# Substitutions at an antibody interface with a glyoxalase-like protein

The target is a glyoxalase-like domain-containing protein.

Target sequence: MSEQWSLTVDCARPRELAVFWCLALGYVPAAPPEGFATWEAWQTHFKVPEDEWDDGAFIEDPDGVQPGVSFLKVPEPKVVKNRMHFDIRVGGGRQEPSEMRWPQVQAVVDKLVAAGGTLLRVDESNGTPDHLTMADPEGNEFDVL

Starting antibody Fv, numbered sequentially along each chain: VH: EVQLLESGGDLIQPGGSLRLSCAASGVTFSELALSWVRQAPGKGLEWVSIIKNDDSTYYADSVKGRFTISRDNSKNTLYLQMHSLRAEDTAVYYCARLDYQTGLDVWGKGTTVTVSS VL: DIVMTQSPSFLSASVGDRVTITCRASQGISYDLAWYQQKPGKAPKLLIQAALIPASGVPSRFSGSGSGTEFTLTISSLQPEDFATYYCQQYRKYPLTFGQGTKVEIK

Co-folded model of the target and the binder:
């Protein structure tokens, strides 16, 4: 029996970064915790000053299958390569013919660039494109394949 | 599931007063931030006012001093008290929920206010 | 006040066309932009939240892009039910403000 898990991303601007990752993952903003009808009510219940309401953000799979992702404001800037990264699998898998997979990968990458991501490089395997390395708006690297 | 239903729209003479109501169902009403948005015939959408879950209020300049937003949490009802009505206040008035992360995500069907002699 | 400017105000298109509508904010609003669809005689409906994220139940042909001051709503393949008026709206700062609307009509 595997354990349940989720991911927290430390960042400078949690709410803004969370919007990017909703687009990248097909996620939505998370529903408020049980017992609250709104995030505003949760924030005021825990006496969070309004200027800190964007210091955390939570996103979830609308289908309830994949783990949630949270974003937490931290004062420290990113100074080194991220030690963990997402692989976003959009092309149906490496077993799909390149002419079927790669246009889908390119389309997703173009969408993410328009949303504030940065294309860093094309990574090849055996002379053919395998995946694209991107950075999110805060410079966290991830792959689209 | 939040549902919103407006009422109280009427034909009224310039300078008159009218109170609009918006009944909410499906959630804890006191936790909502609720807004009025209006649309004059053939025109675009214009934000009118909001009351937040902490009861702070904001108004468009076009209605400040004439309109008062309020709510009664025991009745799950939002109000817009309108005074000194003008012909330019003629519109369909919508009640809508504001979510600070996603926008105006729930809308009522609207109630029509006509200000005419 | 943050002024929202939509372009175009009117758009004539055929079923199957790709349609783009742009929205410009007079100052930066990050991702705090919503798109609404309104059909005649009906209330507006939230279409795109947070500039980029389709609202629940919205068909996949609708997408949003942009951040900061420049935003685009795209309908990848226009359907008969998509002939409507579309509004952008910023919700970063009071007063909340709408674009003037874009009416999408049959060619």
């Amino acid at each position: 029996m595997s354990e349940q898990w989720s991911l927290t991303v430390d960042c400078a601007r949690p709410r803004e970064l969370a919007v990017f990752w909703c687009l990248a993952l097909g996620y939505v903003p998370a529903a408020p915790p049980e017992g609250f009808a709104t995030w505003e009510a949760w924030q005021t219940h825990f006496k969070v000053p309004e200027d800190e309401w964007d210091d955390g953000a939570f996103i979830e799979d609308p289908d309830g299958v994949q783990p949630g992702v949270s974003f937490l404001k931290v004062p420290e800037p990113k100074v080194v390569k991220n030690r963990m990264h997402f692989d976003i699998r959009v092309g149906g898998g490496r077993q799909e013919p390149s002419e079927m997979r790669w246009p889908q990968v390119q389309a997703v990458v173009d969408k993410l660039v328009a949303a504030g991501g940065t294309l860093l490089r094309v990574d090849e395997s055996n002379g053919t494109p395998d995946h694209l390395t991107m950075a999110d708006p805060e410079g966290n690297e991830f792959d689209v394949l | 599931e939040v549902q919103l239903l407006e009422s109280g729209g009427d034909l009224i003479q310039p300078g008159g007063s009218l109170r609009l109501s918006c009944a909410a169902s499906g959630v804890t009403f006191s936790e909502l931030a609720l807004s009025w948005v209006r649309q004059a015939p053939g025109k675009g959408l214009e934000w009118v006012s909001i009351i937040k879950n902490d009861d702070s209020t904001y108004y468009a300049d076009s209605v400040k001093g004439r309109f008062t937003i309020s709510r009664d949490n025991s009745k799950n009802t939002l109000y817009l008290q309108m005074h000194s009505l003008r012909a330019e206040d003629t519109a369909v008035y919508y009640c809508a929920r504001l979510d600070y992360q996603t926008g105006l995500d729930v809308w009522g069907k609207g109630t029509t206010v006509t200000v005419s002699s | 006040d943050i002024v929202m400017t939509q372009s175009p105000s009117f758009l004539s298109a055929s079923v199957g066309d790709r349609v783009t509508i742009t929205c410009r904010a007079s100052q930066g609003i990050s991702y705090d932009l919503a798109w609404y669809q309104q059909k005649p005689g009906k209330a507006p409906k939230l279409l795109i939240q947070a500039a980029l994220i389709p609202a629940s139940g919205v068909p996949s042909r609708f997408s949003g892009s942009g951040s900061g001051t420049e935003f685009t709503l795209t309908i990848s393949s226009l359907q008969p039910e998509d002939f409507a008026t579309y509004y952008c709206q910023q919700y970063r700062k009071y007063p909340l403000t709408f674009g003037q609307g874009t009416k999408v009509e049959i060619k």

All structures and binding changes here are computed predictions, and none has been checked by experiment.

## The heavy-chain loops and their light-chain neighbours

The first mutant changes heavy-chain Y to T at position 100 and light-chain R to E at position 92. Y100 packs against target W39, E40 and W53 and hydrogen-bonds to Q43 and, through its backbone, to R15 and E40. R92 grazes target E16. Does this pair do anything to binding at all?

Prediction: Yes, it weakens it greatly. No reliable pose emerges, perhaps because threonine cannot fill the ring's space. The starting design remains the incumbent, the best so far and the basis for the next mutant.

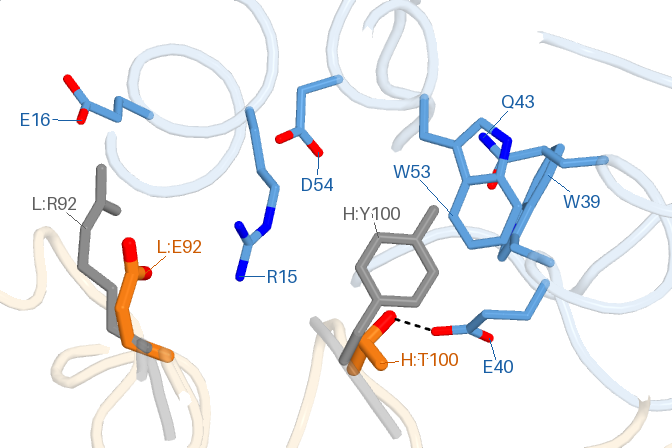
Heavy-chain Y to T at position 100 and light-chain R to E at position 92, old side chains gray and new orange, with target E16, W39, E40 and W53 in blue. In every panel, a dashed line is a polar contact in that particular model; a bond that most other predictions lack is treated as absent in the text.

The next combines heavy-chain K to S at position 52 and L to I at position 98 with light-chain D to Y at position 32. K52 and D32 form salt bridges with target E50 and R15 respectively, while L98 brushes target E40. What's the verdict?

Prediction: Unfavourable, with far weaker binding. The complex cannot be modelled confidently, but removing two charge pairs is a plausible cause.

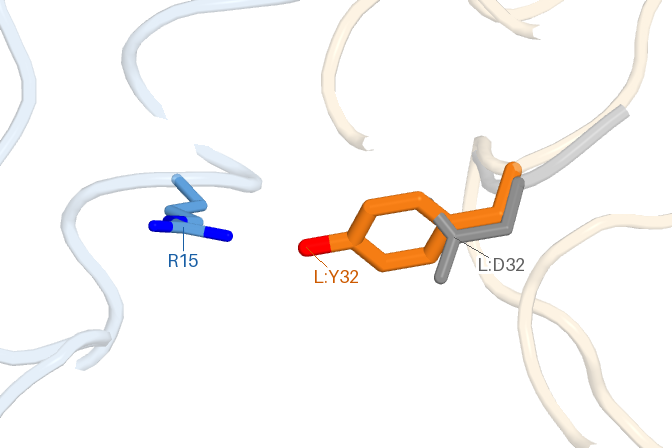
Light-chain D to Y at position 32, beside target R15.

Now take heavy-chain N to D at position 53 and D to M at position 99. N53 rests against target E40, and D99 holds a like charge near it. Is this likely to make the antibody stickier?

Prediction: No, likely much less sticky. There is no dependable pose to inspect. A new negative charge beside target E40 may outweigh any relief from removing the old one.

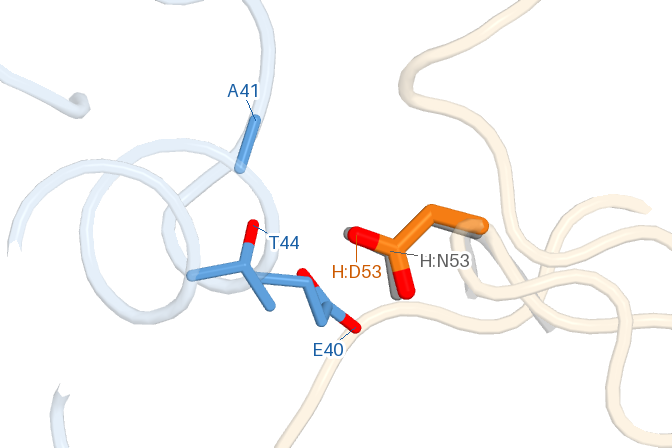
Heavy-chain N to D at position 53, overlaid on the incumbent's pose near target E40, A41 and T44.

Consider heavy-chain V to A at position 27, T to R at position 28 and L to P at position 32. V27 has no lasting contact, while T28 and L32 skim target A37 and T38 respectively. Do they raise, lower or preserve binding?

Prediction: They lower it. Heavy-chain R28 settles against target A37, and heavy-chain F29 against target G35 and F36, but heavy-chain E31 loses hydrogen bonds to target A37 and T38. Proline may reshape the loop.

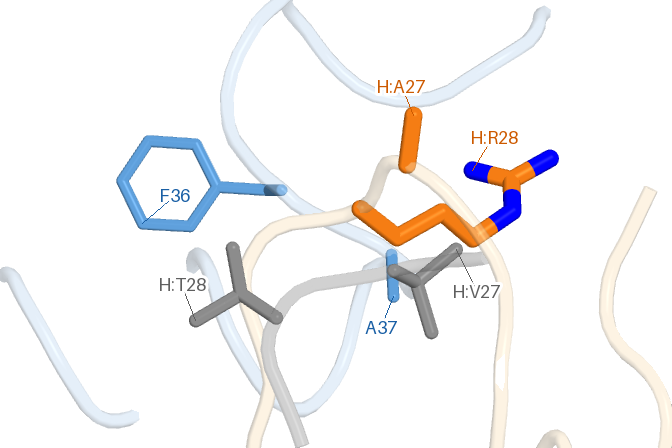
Heavy-chain T to R at position 28 and V to A at position 27 near target F36 and A37, with the incumbent overlaid on the new pose.

Light-chain Y31 lies against target E16 and V19 and hydrogen-bonds to the backbone of A115. Light-chain Y91 just reaches target R15. Does Y to F at both positions 31 and 91 improve binding, or is it a liability?

Prediction: It's a liability. F31 keeps the packing without the hydrogen bond, and light-chain L52 also loses target A115. Loosening that patch may contribute, though either substitution could be responsible.

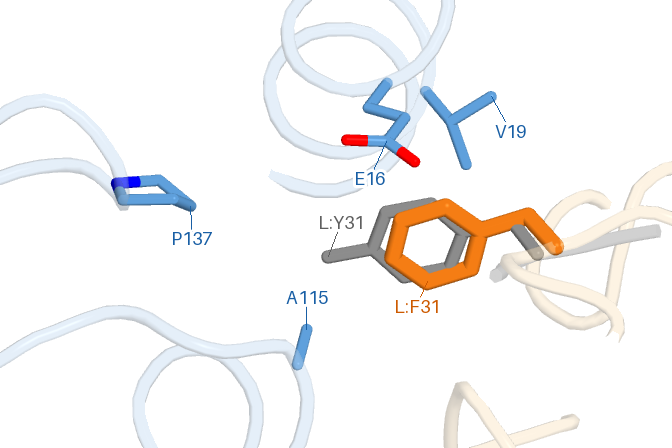
Light-chain Y to F at position 31, with target E16, V19 and A115.

## Around heavy-chain position 100

Try heavy-chain Y to H at position 100, replacing the ring against target W39, E40 and W53, with light-chain R to Y at position 92, at the fringe of target E16. Does this affect binding at all?

Prediction: Yes, it weakens it sharply. No trustworthy pose results. Histidine is aromatic, but may be too small and polar for this site.

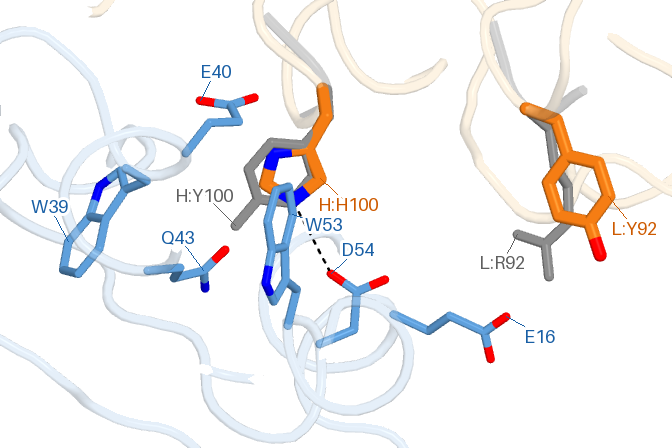
Heavy-chain Y to H at position 100 and light-chain R to Y at position 92, with target E16, W39, E40 and W53.

Heavy-chain E31 packs against target F36, A37 and A41 and hydrogen-bonds with A37 and T38. What's the verdict on E to R at position 31, together with heavy-chain Y to V at position 100, beside the target's W39 and W53?

Prediction: Strongly unfavourable, with much weaker binding. Without a credible pose, the charge reversal and the lost ring both remain suspects.

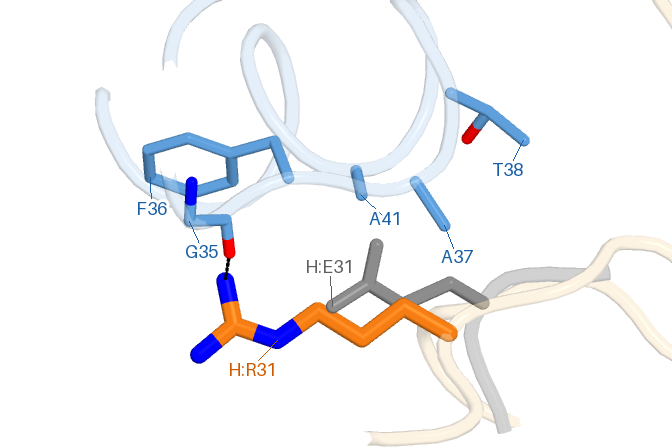
Heavy-chain E to R at position 31, with target F36, A37, T38 and A41.

Another mutant joins heavy-chain Y to W at position 100 with light-chain Y to S at position 31 and Y to W at position 91. These tyrosines respectively meet the target's W39 patch, cover its E16 and V19, and graze its R15. Is the antibody likely to be stickier?

Prediction: No, likely less sticky. W100 keeps the backbone hydrogen bonds and packs against target R15, E40 and W53, but loses W39 and Q43. S31 hardly reaches target E16. A large ring may preserve the pose while the small serine sacrifices packing.

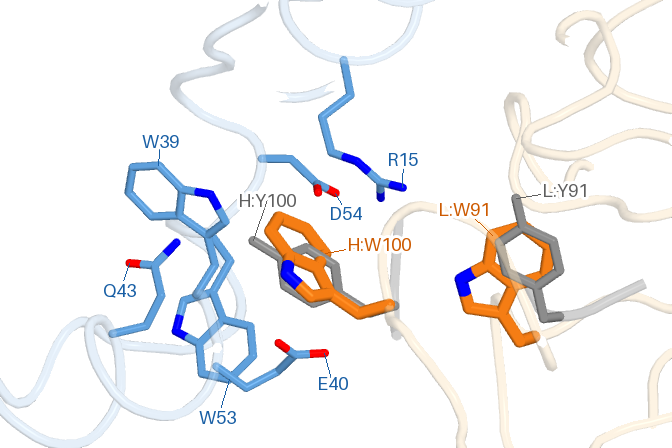
Y to W at heavy-chain position 100 and light-chain position 91, with target R15, W39, E40 and W53.

Consider heavy-chain Y to L at position 100, again beside target W39 and W53, with light-chain L to H at position 52. L52 nestles against target V19, L23 and A115. Does binding rise, fall or hold?

Prediction: It falls steeply. The pose is uncertain. Leucine probably cannot mimic the flat ring, and polar histidine may suit the greasy patch poorly.

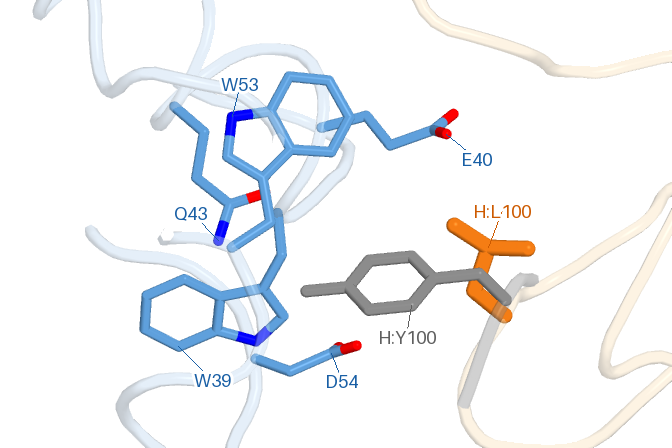
Heavy-chain Y to L at position 100, with target W39, E40, Q43 and W53.

## The light-chain flank

Light-chain I53 leans on target C22. Does I to M at position 53 improve binding, or is it a liability?

Prediction: Neither; it's about neutral. Flexible methionine keeps target C22 and reaches P29, but light-chain R92 approaches the like charge of target R15, possibly offsetting the gain. The substitution is not kept.

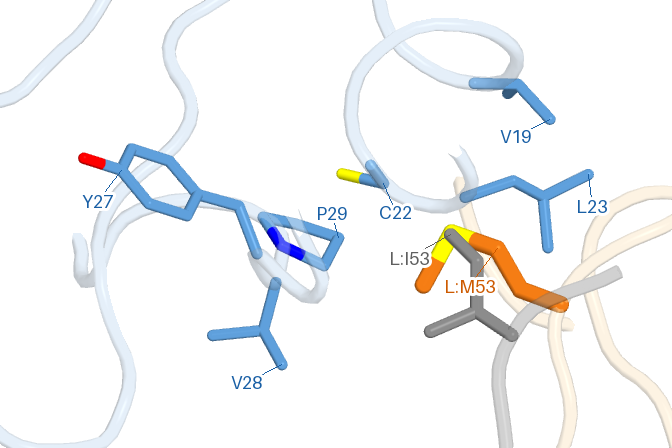
Light-chain I to M at position 53, with target V19, C22 and P29.

Light-chain Y94 makes no persistent target contact. Does Y to T at position 94 do anything to binding?

Prediction: Yes, it weakens it. T94 makes no steady contact either. Heavy-chain V27 gains target A37, while heavy-chain E31 loses a hydrogen bond to target T38, suggesting an indirect effect on loop position.

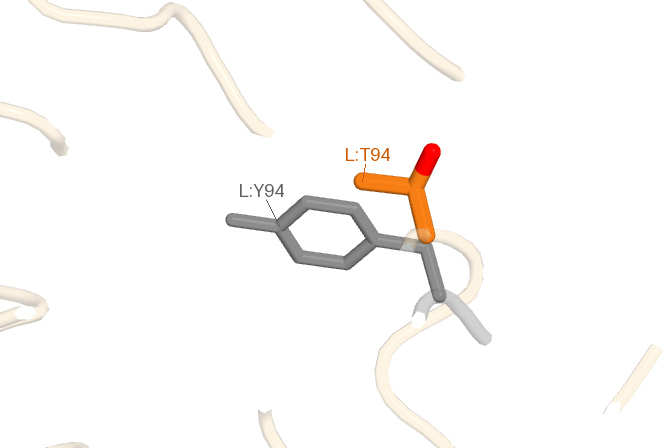
Light-chain Y to T at position 94, with no target residue near enough to draw.

## The second and third heavy-chain loops

Heavy-chain K52 pairs with target E50, and heavy-chain L98 brushes target E40. What's the verdict on K to R at position 52 with L to Y at position 98?

Prediction: Favourable, as binding improves. R52 bridges both target E40 and E50, while Y98 remains peripheral and heavy-chain E31 loses its bonds to target T38. Arginine's broad charged group plausibly explains the gain, though neither substitution is tested alone. Both enter the new incumbent.

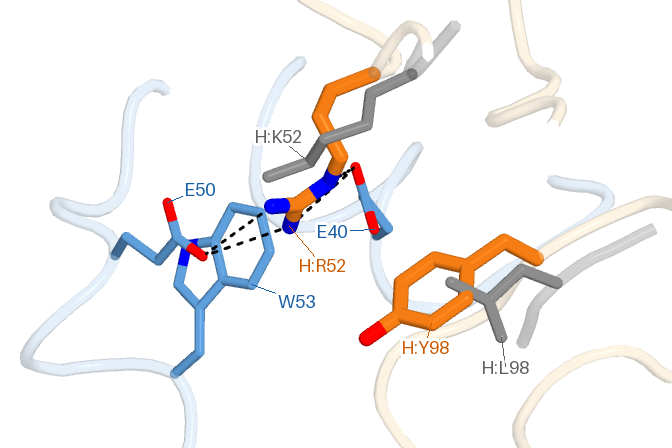
Heavy-chain K to R at position 52 and L to Y at position 98, with target E40, E50 and W53.

Heavy-chain D55 has no stable contact with the target. Is D to G at position 55 likely to make the incumbent stickier?

Prediction: Yes, likely stickier. Glycine adds no contact itself, but heavy-chain E31 regains packing on target A37 and a bond to T38, and heavy-chain D99 no longer crowds target E40. Greater flexibility or less negative charge may help. G55 is carried forward.

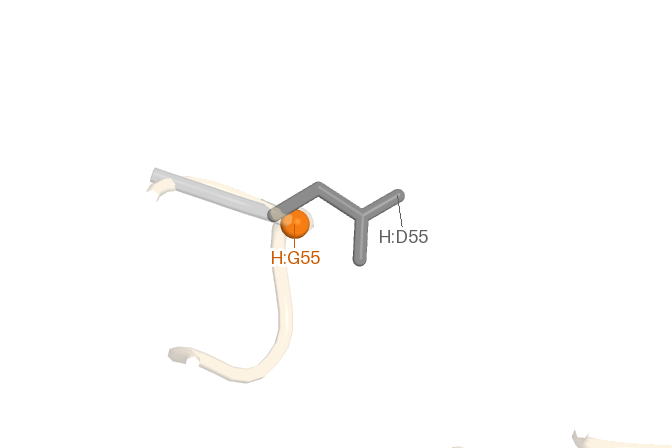
Heavy-chain D to G at position 55, with no target residue close enough to show.

Consider heavy-chain Q to W at position 101, where the backbone hydrogen-bonds to target R15. Does it raise, lower or preserve binding?

Prediction: It roughly preserves it. W101 spreads over target R15, V19, P29 and A57 but loses the hydrogen bond, so the effects may cancel. The incumbent keeps Q101.

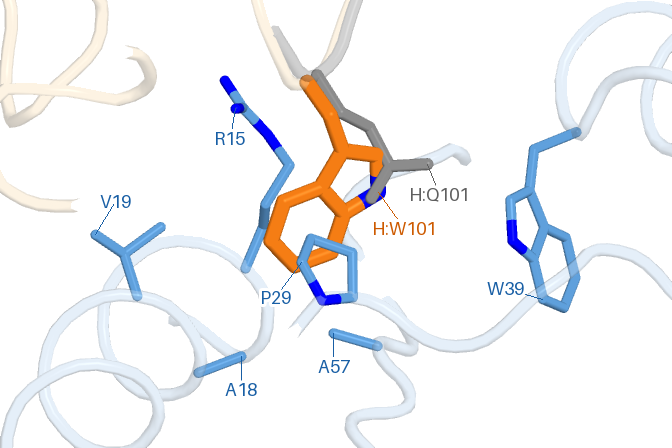
Heavy-chain Q to W at position 101, with target R15, V19, P29 and A57.

## The light chain around target V19

This light-chain mutant carries S to G at position 30, Y to L at position 31 and I to M at position 53. S30 hydrogen-bonds to target E16. Y31 covers target E16 and V19 and bonds to A115, while I53 now touches target C22 and P29. Does the trio improve binding, or is it a liability?

Prediction: It improves binding. L31 retains the packing and M53 adds target V19, although hydrogen bonds to target E16, A114 and A115 disappear. A closer hydrophobic fit may compensate. M53 alone is neutral in the starting design, so the gain seems to need its companions or the changed background. All three are kept.

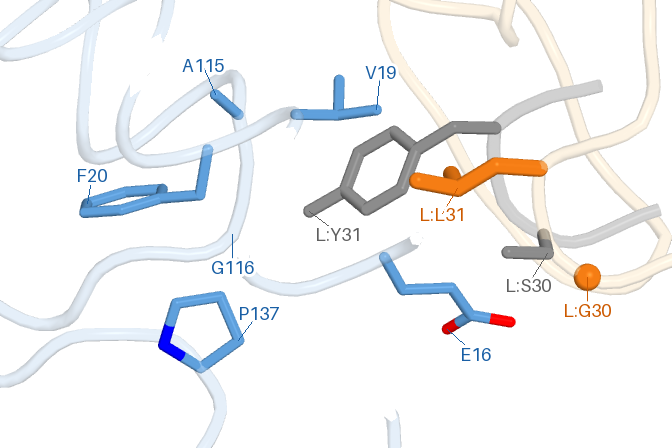
Light-chain Y to L at position 31 and S to G at position 30, with target E16, V19 and A115.

## What this target wants

The last incumbent is the overall best, predicted to bind far better than the start. It carries heavy-chain R52, G55 and Y98 with light-chain G30, L31 and M53.

Final sequence: VH: EVQLLESGGDLIQPGGSLRLSCAASGVTFSELALSWVRQAPGKGLEWVSIIRNDGSTYYADSVKGRFTISRDNSKNTLYLQMHSLRAEDTAVYYCARYDYQTGLDVWGKGTTVTVSS VL: DIVMTQSPSFLSASVGDRVTITCRASQGIGLDLAWYQQKPGKAPKLLIQAALMPASGVPSRFSGSGSGTEFTLTISSLQPEDFATYYCQQYRKYPLTFGQGTKVEIK

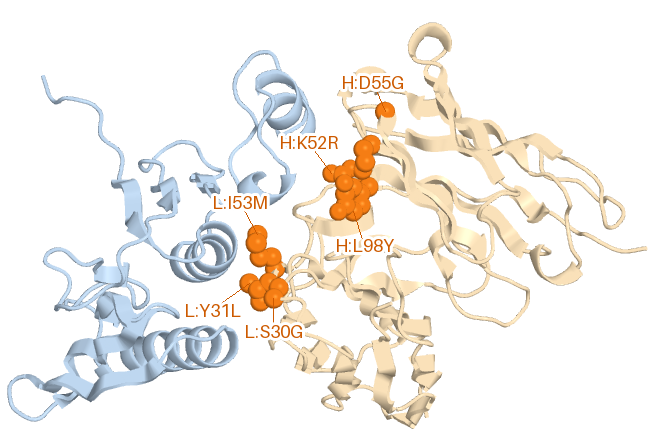
The final complex, target pale blue and antibody pale orange, with side chains that differ from the start as orange spheres.

The predictions favour tyrosine at heavy-chain position 100, packing against target W39, E40 and W53 and bonding to Q43. Every replacement fares worse, tryptophan least so, though each comes with other substitutions.

They also favour complementary charges: heavy-chain R52 facing target E40 and E50, and light-chain D32 facing target R15. Polar heavy-chain E31 and N53 supply hydrogen bonds between target A37 and T44. Light-chain positions 31, 50, 52 and 53 suit nonpolar side chains around target V19, C22 and L23.

The modelled outcomes argue against removing those salt bridges, adding an acid beside target E40 or disturbing the first heavy-chain loop. Extra contact does not guarantee a predicted gain, and residues without steady contacts, such as heavy-chain G55 and light-chain Y94, can still matter.